The target was a bacterial DUF5655 domain-containing protein: MSNEDVVDELYSGPKADLRPIHDRVMEMVEVLGEFEIAPKKTYLSLRRKRQFAMVGPATKTRVEVGLNMKGIEPTERLILLPPGGMCNYKVNLTDPEQVDAELIAWMRTAYDSAG

The starting design was a 69-residue minibinder: SEEEILKTIILILARILMRLIEAEREASGDPERRRRIERAIAIVYALFDIAIRAYREARRRRRRQQQQQ

Here is the predicted structure of the unmutated complex.
Amino acid sequence: MSNEDVVDELYSGPKADLRPIHDRVMEMVEVLGEFEIAPKKTYLSLRRKRQFAMVGPATKTRVEVGLNMKGIEPTERLILLPPGGMCNYKVNLTDPEQVDAELIAWMRTAYDSAG
Amino acid sequence: SEEEILKTIILILARILMRLIEAEREASGDPERRRRIERAIAIVYALFDIAIRAYREARRRRRRQQQQQ
């Protein structure tokens, strides 16, 4: 099953309206450089030597971007997660316009740390 | 290429943004310096938006050419 087939499945039915958010995230992640995509049941794992991000439809109304990075001050938007999960930060997106400079800068930080 | 130049610009702007955010945090207690940093951040956002739009268009043109193979 191709990565595009997995994305089509993830963003089907009630979650279909979230696809533009996902597409904008993936478009911007390409700016960072080379990486691998590991599709999972409910999200995509974005990897270099290790996972730097996770992207998936968390609910019917939002896409979550999980990030692995250190030393970044949490904000209302950048949520620090409990230890033991696969990512230590997350950002919730409800609109493609929220894929902005701030999110891209965080994604760059995570990407650089994973290589 | 145009796409690669735009990627570089975007990454430079992202680095500048993170430095400005850190500087804004460190300027607590200096309202005039914080206002200057806030204005700089707004400028970086504007440049970022321009670069992102240009990158997206360049990427779209490349993908159309690949699909015509």
């Amino acid at each position: 099953m191709s990565n595009e087939d997995v994305v089509d499945e993830l963003y089907s039915g009630p979650k279909a309206d979230l696809r533009p958010i996902h597409d904008r995230v993936m478009e911007m992640v390409e700016v960072l450089g080379e990486f691998e995509i590991a599709p999972k049941k409910t999200y995509l794992s974005l990897r270099r030597k290790r996972q730097f991000a996770m992207v998936g439809p968390a609910t019917k109304t939002r896409v979550e971007v999980g990030l692995n990075m250190k030393g970044i001050e949490p904000t209302e938007r950048l949520i620090l997660l409990p230890p033991g999960g696969m990512c230590n930060y997350k950002v919730n997106l409800t609109d493609p316009e929220q894929v902005d400079a701030e999110l891209i800068a965080w994604m760059r930080t995570a990407y650089d740390s994973a290589g | 290429s145009e796409e690669e130049i735009l990627k570089t610009i975007i990454l430079i702007l992202a680095r500048i943004l993170m430095r400005l955010i850190e500087a804004e945090r460190e300027a607590s207690g200096d309202p005039e310096r914080r206002r200057r940093i806030e204005r700089a951040i707004a400028i970086v956002y504007a440049l970022f938006d321009i670069a992102i739009r240009a990158y997206r268009e360049a990427r779209r043109r490349r993908r159309r050419q690949q699909q015509q193979q």

Nothing here was measured: the structures and the effects on binding are a prediction model's guesses, though presumably sensible ones.

## Design 1: I10M/F48E

In the starting binder, I10 on helix 1 packed against target V31, and F48 on helix 2 against target A101 and I104. The predicted effect of I10M/F48E was strongly negative, and the binder had no dependable placement. Glutamate probably paid a price for losing water beside nonpolar side chains, although methionine may have contributed. The starting design remained the template, the best design so far and the basis for further substitutions.

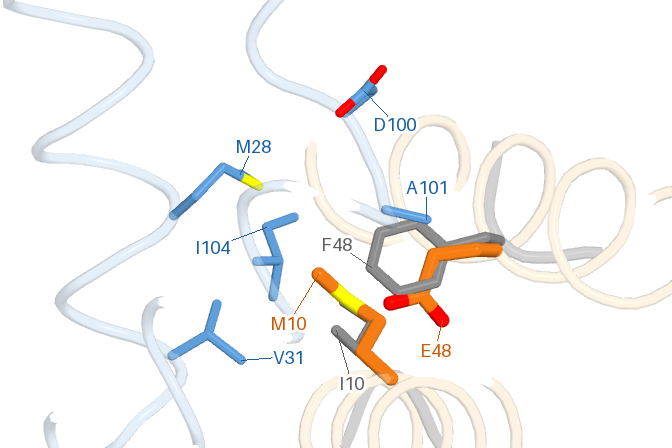
F48E and I10M near target M28, V31, A101 and I104, with old side chains in gray, new ones in orange and target residues in blue. In every panel, a dashed line is a polar contact in that particular model; some don't hold up in repeat predictions, and the text doesn't count them.

## Design 2: L11M/R15D

On binder helix 1, L11 lay against target V31, L32 and R108, with a backbone hydrogen bond to R108, while R15 sat near the like charge of that arginine. L11M/R15D came out far behind in the prediction, leaving the binding mode unresolved. Aspartate should have removed the repulsion, so the more flexible methionine may have filled leucine's place poorly, but neither substitution was tested alone.

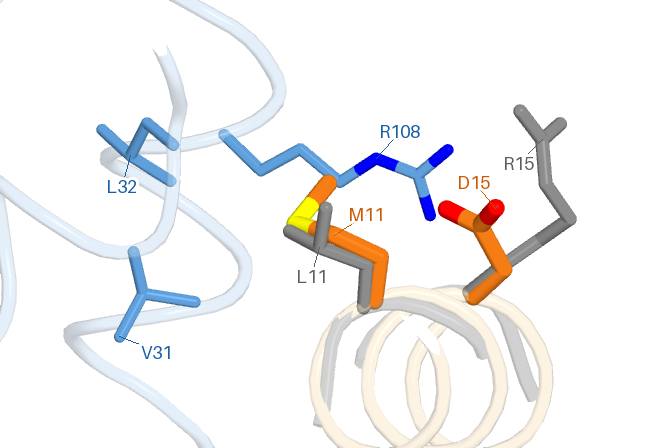
L11M and R15D, overlaid on the template's pose, near target V31, L32 and R108.

## Design 3: I12A/R59K

Binder I12, on helix 1, only grazed target R108. R59, on helix 2, rested on target E27 and formed salt bridges with E27 and E30. I12A/R59K was predicted to stabilize the complex and became the template.

A12 still grazed R108, K59 kept the bridge to E27, and binder R56 stopped packing on target M28. These contacts do not explain the gain, though alanine may have helped by favoring the helix.

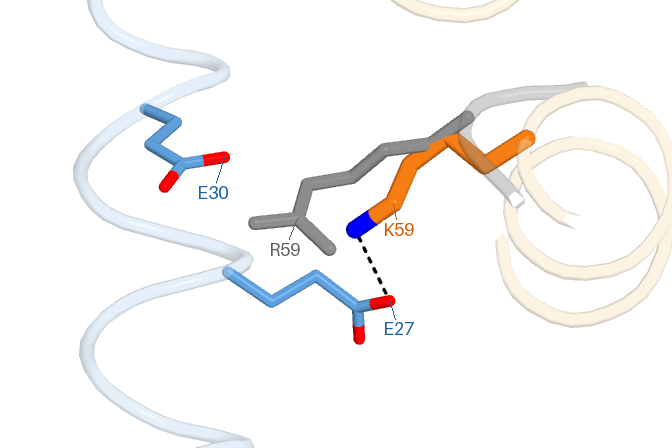
R59K beside target E27 and E30.

## Design 4: R15E/D49N

Binder R15 still faced target R108, whereas D49 on helix 2 had no lasting contact with the target. R15E/D49N was predicted to be severely damaging, and no reliable pose emerged. An acid again failed to help despite the apparent chance of a salt bridge, although the fault could have lain with D49N.

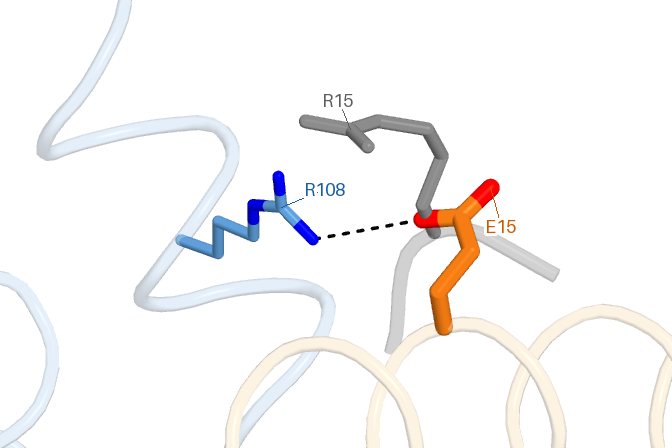
R15E beside target R108.

## Design 5: R15D/Y55L/K59H

R15D was next combined with Y55L and K59H on binder helix 2, where Y55 covered target E27, M28 and V31, and K59 paired with E27. The predicted effect was negative, and the template stayed.

D15 merely brushed R108, L55 only just reached V31, and H59 made no steady contact. Losing the broad aromatic ring and the salt bridge plausibly outweighed any relief of repulsion. Because a pose survived with D15, suspicion for design 2 shifted toward L11M.

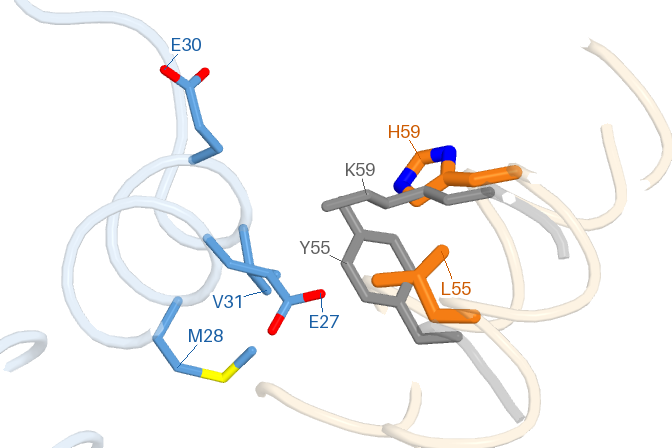
Y55L and K59H near target E27, M28, E30 and V31.

## Design 6: L17S

L17, on binder helix 1, packed against target A101 and E102. The single substitution L17S was predicted to destabilize the complex greatly, with no trustworthy binding mode left. Serine is polar and a poor helix former, so it may have both disturbed the helix and made a bad neighbor for the methyl group of A101.

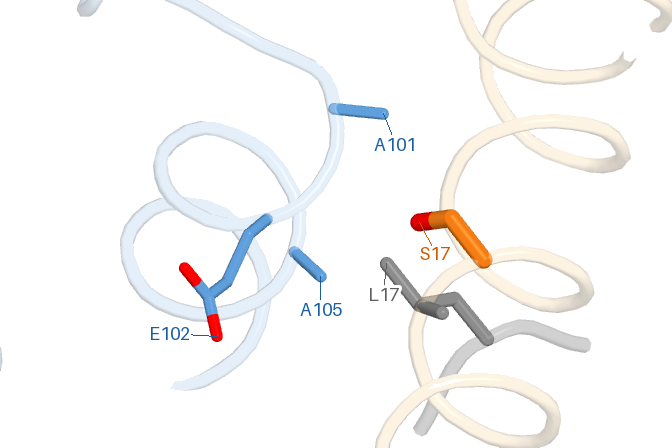
L17S near target A101, E102 and A105.

## Design 7: T8A/Y45K

Binder T8, on helix 1, had no consistent target partner, while Y45 on helix 2 leaned on target D100 and A101. T8A/Y45K came out ahead in the prediction and was carried forward.

A8 stayed clear of the target, K45 touched A101 only lightly, and binder M18 gained packing on target I72. Alanine suits a helix better than threonine, and lysine may have complemented the acidic D100 and E102, although it formed no salt bridge. Either could account for the gain.

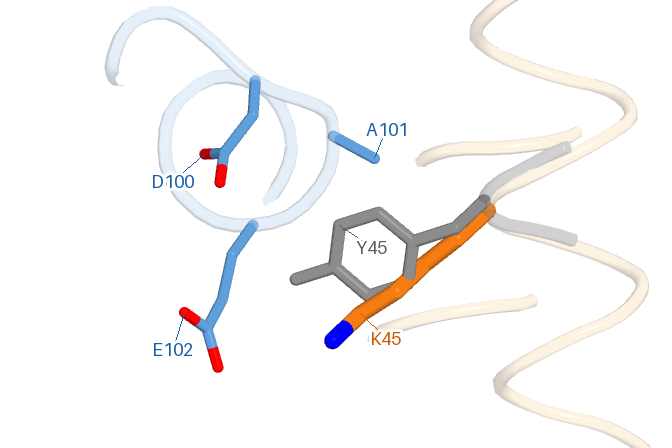
Y45K near target D100, A101 and E102.

## Design 8: K45N/A54M

On binder helix 2, K45 skimmed target A101 and A54 made no steady contact. For K45N/A54M, the predicted effect was sharply negative.

The new residues touched the target no more than the old ones, but binder L11, M18 and R25 lost their packing on target L32, I72 and E73, respectively. This suggests an indirect shift, perhaps from asparagine weakening the helix or methionine crowding the binder's fold.

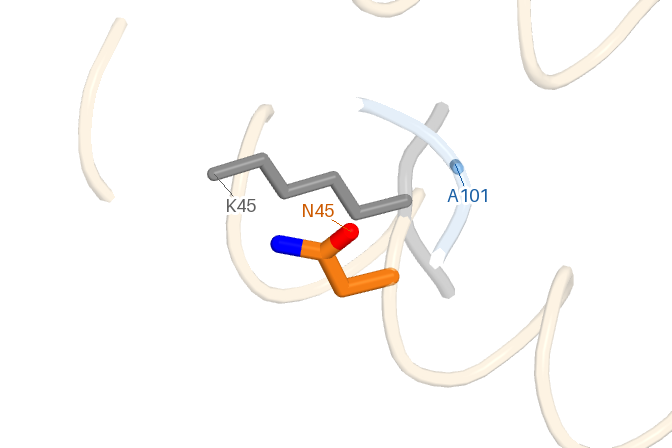
K45N beside target A101.

## Design 9: R15M/L17A/F48L

In the template, binder R15 pressed against target R108 despite their shared charge, L17 packed on target A101, and F48 on A101 and I104. R15M/L17A/F48L was predicted to be advantageous and became the new template.

M15 packed on target A105 and R108, A17 barely reached A101, and L48 kept A101 alone. Binder M18 and I21 gained packing on target E102, and R25 formed a salt bridge to it, while binder A14, M18 and R25 lost target A105, I72 and E73, respectively.

Methionine plausibly removed the repulsion while supplying nonpolar surface, though the credit cannot be divided. The tolerance of alanine at 17, at least in this combination, suggested that serine's trouble had been more than its small size.

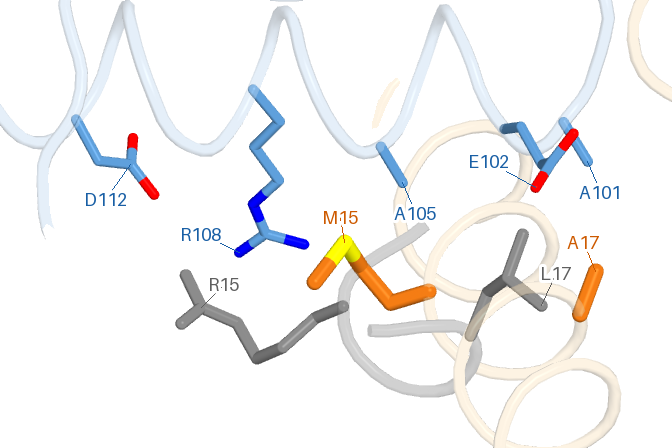
R15M and L17A near target A101, E102, A105, R108 and D112.

## Design 10: M18L

Binder M18, on helix 1, spanned target E102, A105 and W106. The predicted effect of M18L was positive, and it was added to the template.

L18 gave up E102 but held A105 and W106, and binder A14 settled onto target A101 and A105. With only one substitution, the gain belonged to leucine, whose shorter, branched side chain probably let the helix sit more snugly on this nonpolar patch.

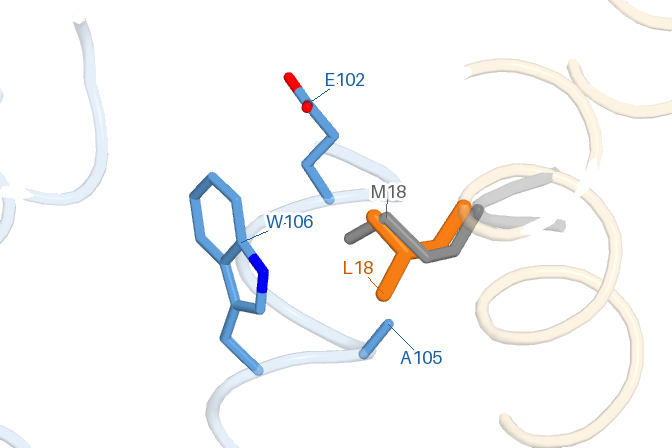
M18L near target E102, A105 and W106.

## Design 11: K7R/A12M/I52V

On binder helix 1, K7 lay across target V31 and A12 grazed target R108; on helix 2, I52 packed on target M28. K7R/A12M/I52V fell far behind in the prediction and could not be placed with confidence. Valine may have loosened the contact with M28, or either larger residue may have crowded the interface; this design could not distinguish them.

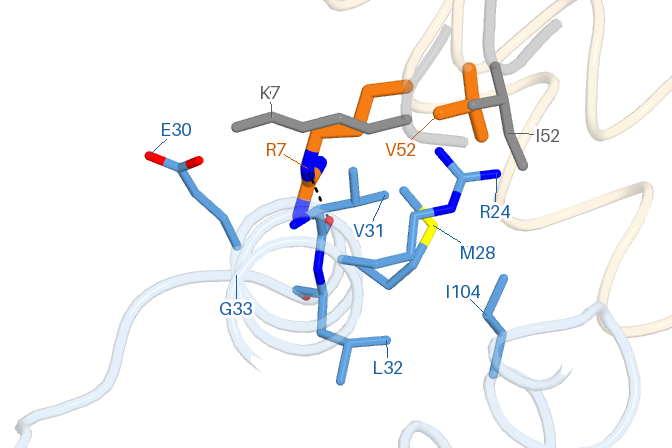
K7R and I52V near target M28, E30, V31 and L32.

## Design 12: L11M/Y55R

Binder L11 packed on target V31, L32 and R108, while Y55 packed on V31 and hydrogen-bonded to target E30. L11M/Y55R was predicted to destabilize the complex severely, and its pose was uncertain. Both designs containing M11 had now lost their pose, hinting that leucine's shape mattered. Arginine, however, was probably also a poor replacement for a ring resting on valine.

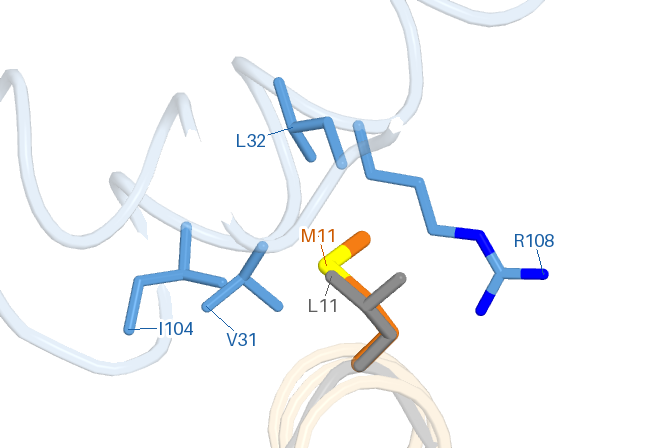
L11M, overlaid on the template's pose, near target V31, L32, I104 and R108.

## Design 13: I52N/R56Q

On binder helix 2, I52 contacted target M28, and R56 packed and formed a salt bridge with target E27, close to the like-charged target R24. I52N/R56Q was predicted to be highly damaging, with no convincing arrangement of the two proteins. Any relief near R24 was presumably outweighed by losing the salt bridge, putting a polar amide against M28, or both.

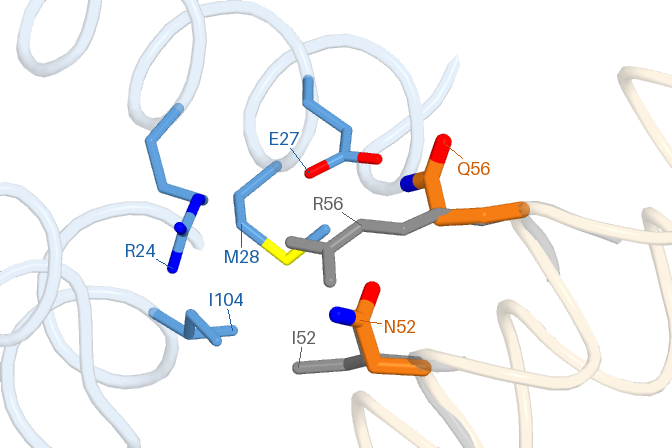
R56Q and I52N, overlaid on the template's pose, near target R24, E27, M28 and I104.

## Design 14: I10P

Binder I10 rested on target V31 from within helix 1. I10P had a large negative predicted effect and left no well-defined pose. Proline cannot donate a backbone hydrogen bond, so it likely distorted the helix carrying much of the interface, besides removing isoleucine's packing.

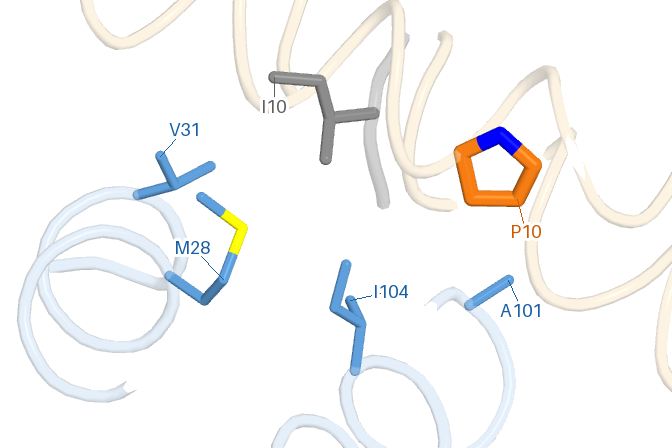
I10P near target M28, V31, A101 and I104.

## Design 15: M15Q/Y55M

Binder M15 packed on target A105 and R108, and Y55 linked target E30 and V31. In the prediction, M15Q/Y55M came out far behind.

Q15 found no steady partner, and M55 scarcely touched V31. Binder K7 gained a hydrogen bond to the backbone of target L32, but binder L11, A14 and L18 lost their packing on target L32, A105 and W106, respectively. Replacing a nonpolar side chain and an aromatic ring together seems to have loosened the whole interface.

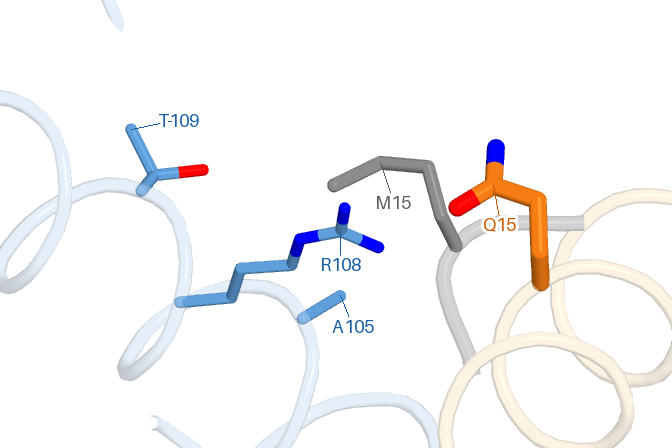
M15Q near target A105, R108 and T109.

## Design 16: L48F/I52V

Binder L48 touched target A101, and I52 touched target M28. L48F/I52V, which restored the original phenylalanine, was predicted to destabilize the complex and was not kept.

F48 reached target D100 as well as A101, and V52 still packed on M28, so the contacts offer no clear explanation. The ring may have been too bulky here, or valine slightly too short.

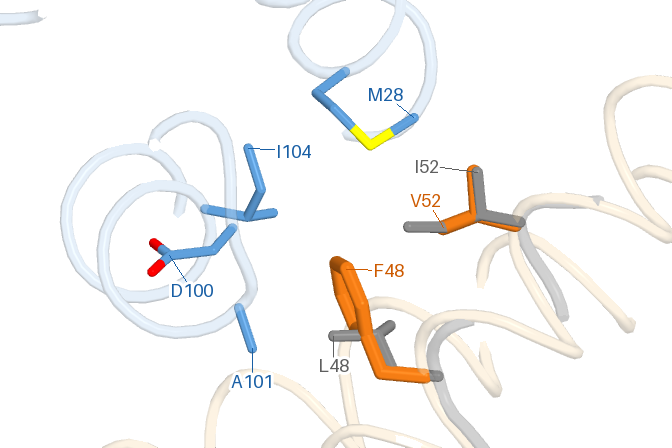
L48F and I52V near target M28, D100, A101 and I104.

## Design 17: R25Y

R25, on binder helix 1, by now only brushed T75 in a target loop. The predicted effect of R25Y was negative.

Y25 made no lasting contact. So slight a lost contact hardly explains the result, but arginine's charge may have suited the acidic target residues E73 and E102, which it had met in earlier templates.

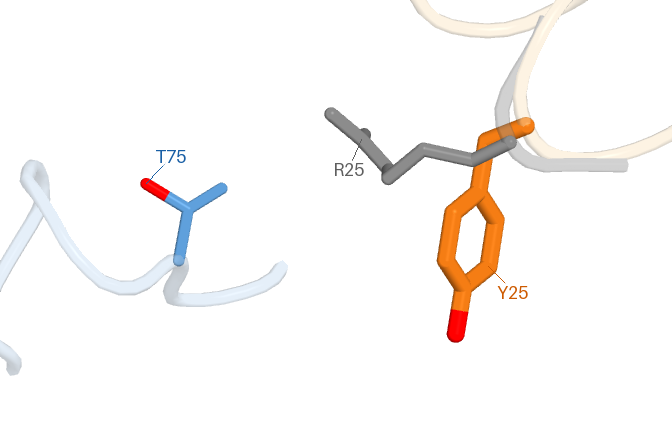
R25Y beside target T75.

## Design 18: K7R

Binder K7 packed against target V31, and this time K7R was made alone. Though it kept the charge, it was predicted to be very damaging, and the binder lost its defined position. It could therefore have accounted for design 11 by itself. The contacts do not show why; the broad guanidinium group may have fitted less well than lysine's slim chain.

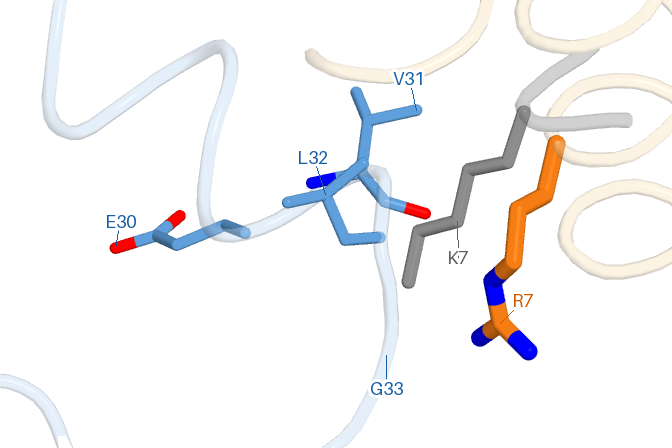
K7R near target E30, V31, L32 and G33.

## The resulting binder

Design 10 was the best overall. It carried T8A/I12A/M15 in place of R15/L17A/M18L/Y45K/F48L/R59K, came out far ahead of the start in the prediction, and had a confidently modelled interface.

Its sequence was: SEEEILKAIILALAMIALRLIEAEREASGDPERRRRIERAIAIVKALLDIAIRAYREAKRRRRRQQQQQ

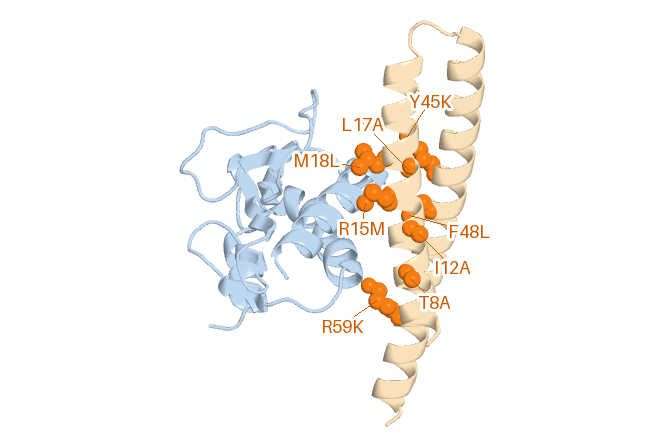
The whole final complex, with the target in pale blue, the binder in pale orange and side chains that differ from the start as orange spheres.

The predictions favored two binder helices laying nonpolar side chains across the target's helices. On helix 1, K7, I10 and L11 gathered around target V31, with L11 also reaching L32 and R108. A small A14 fitted against target A101, I104 and A105, methionine at 15 lay on A105 and R108, leucine at 18 suited A105 and W106, and I21 packed on E102. On helix 2, the favored residues were aliphatic L48 and I52 against target A101 and M28, tyrosine at 55 for V31 and E30, and basic R56 and K59 at the acidic edge formed by E27 and E30.

The clearest things to avoid, judged by single substitutions, were arginine at binder position 7, proline at 10, serine at 17 and, less severely, tyrosine at 25. Combined substitutions also argued, less directly, against methionine at 11, acidic or polar residues at 15, 48 and 52, and giving up the ring at 55 or the positive charges at 56 and 59.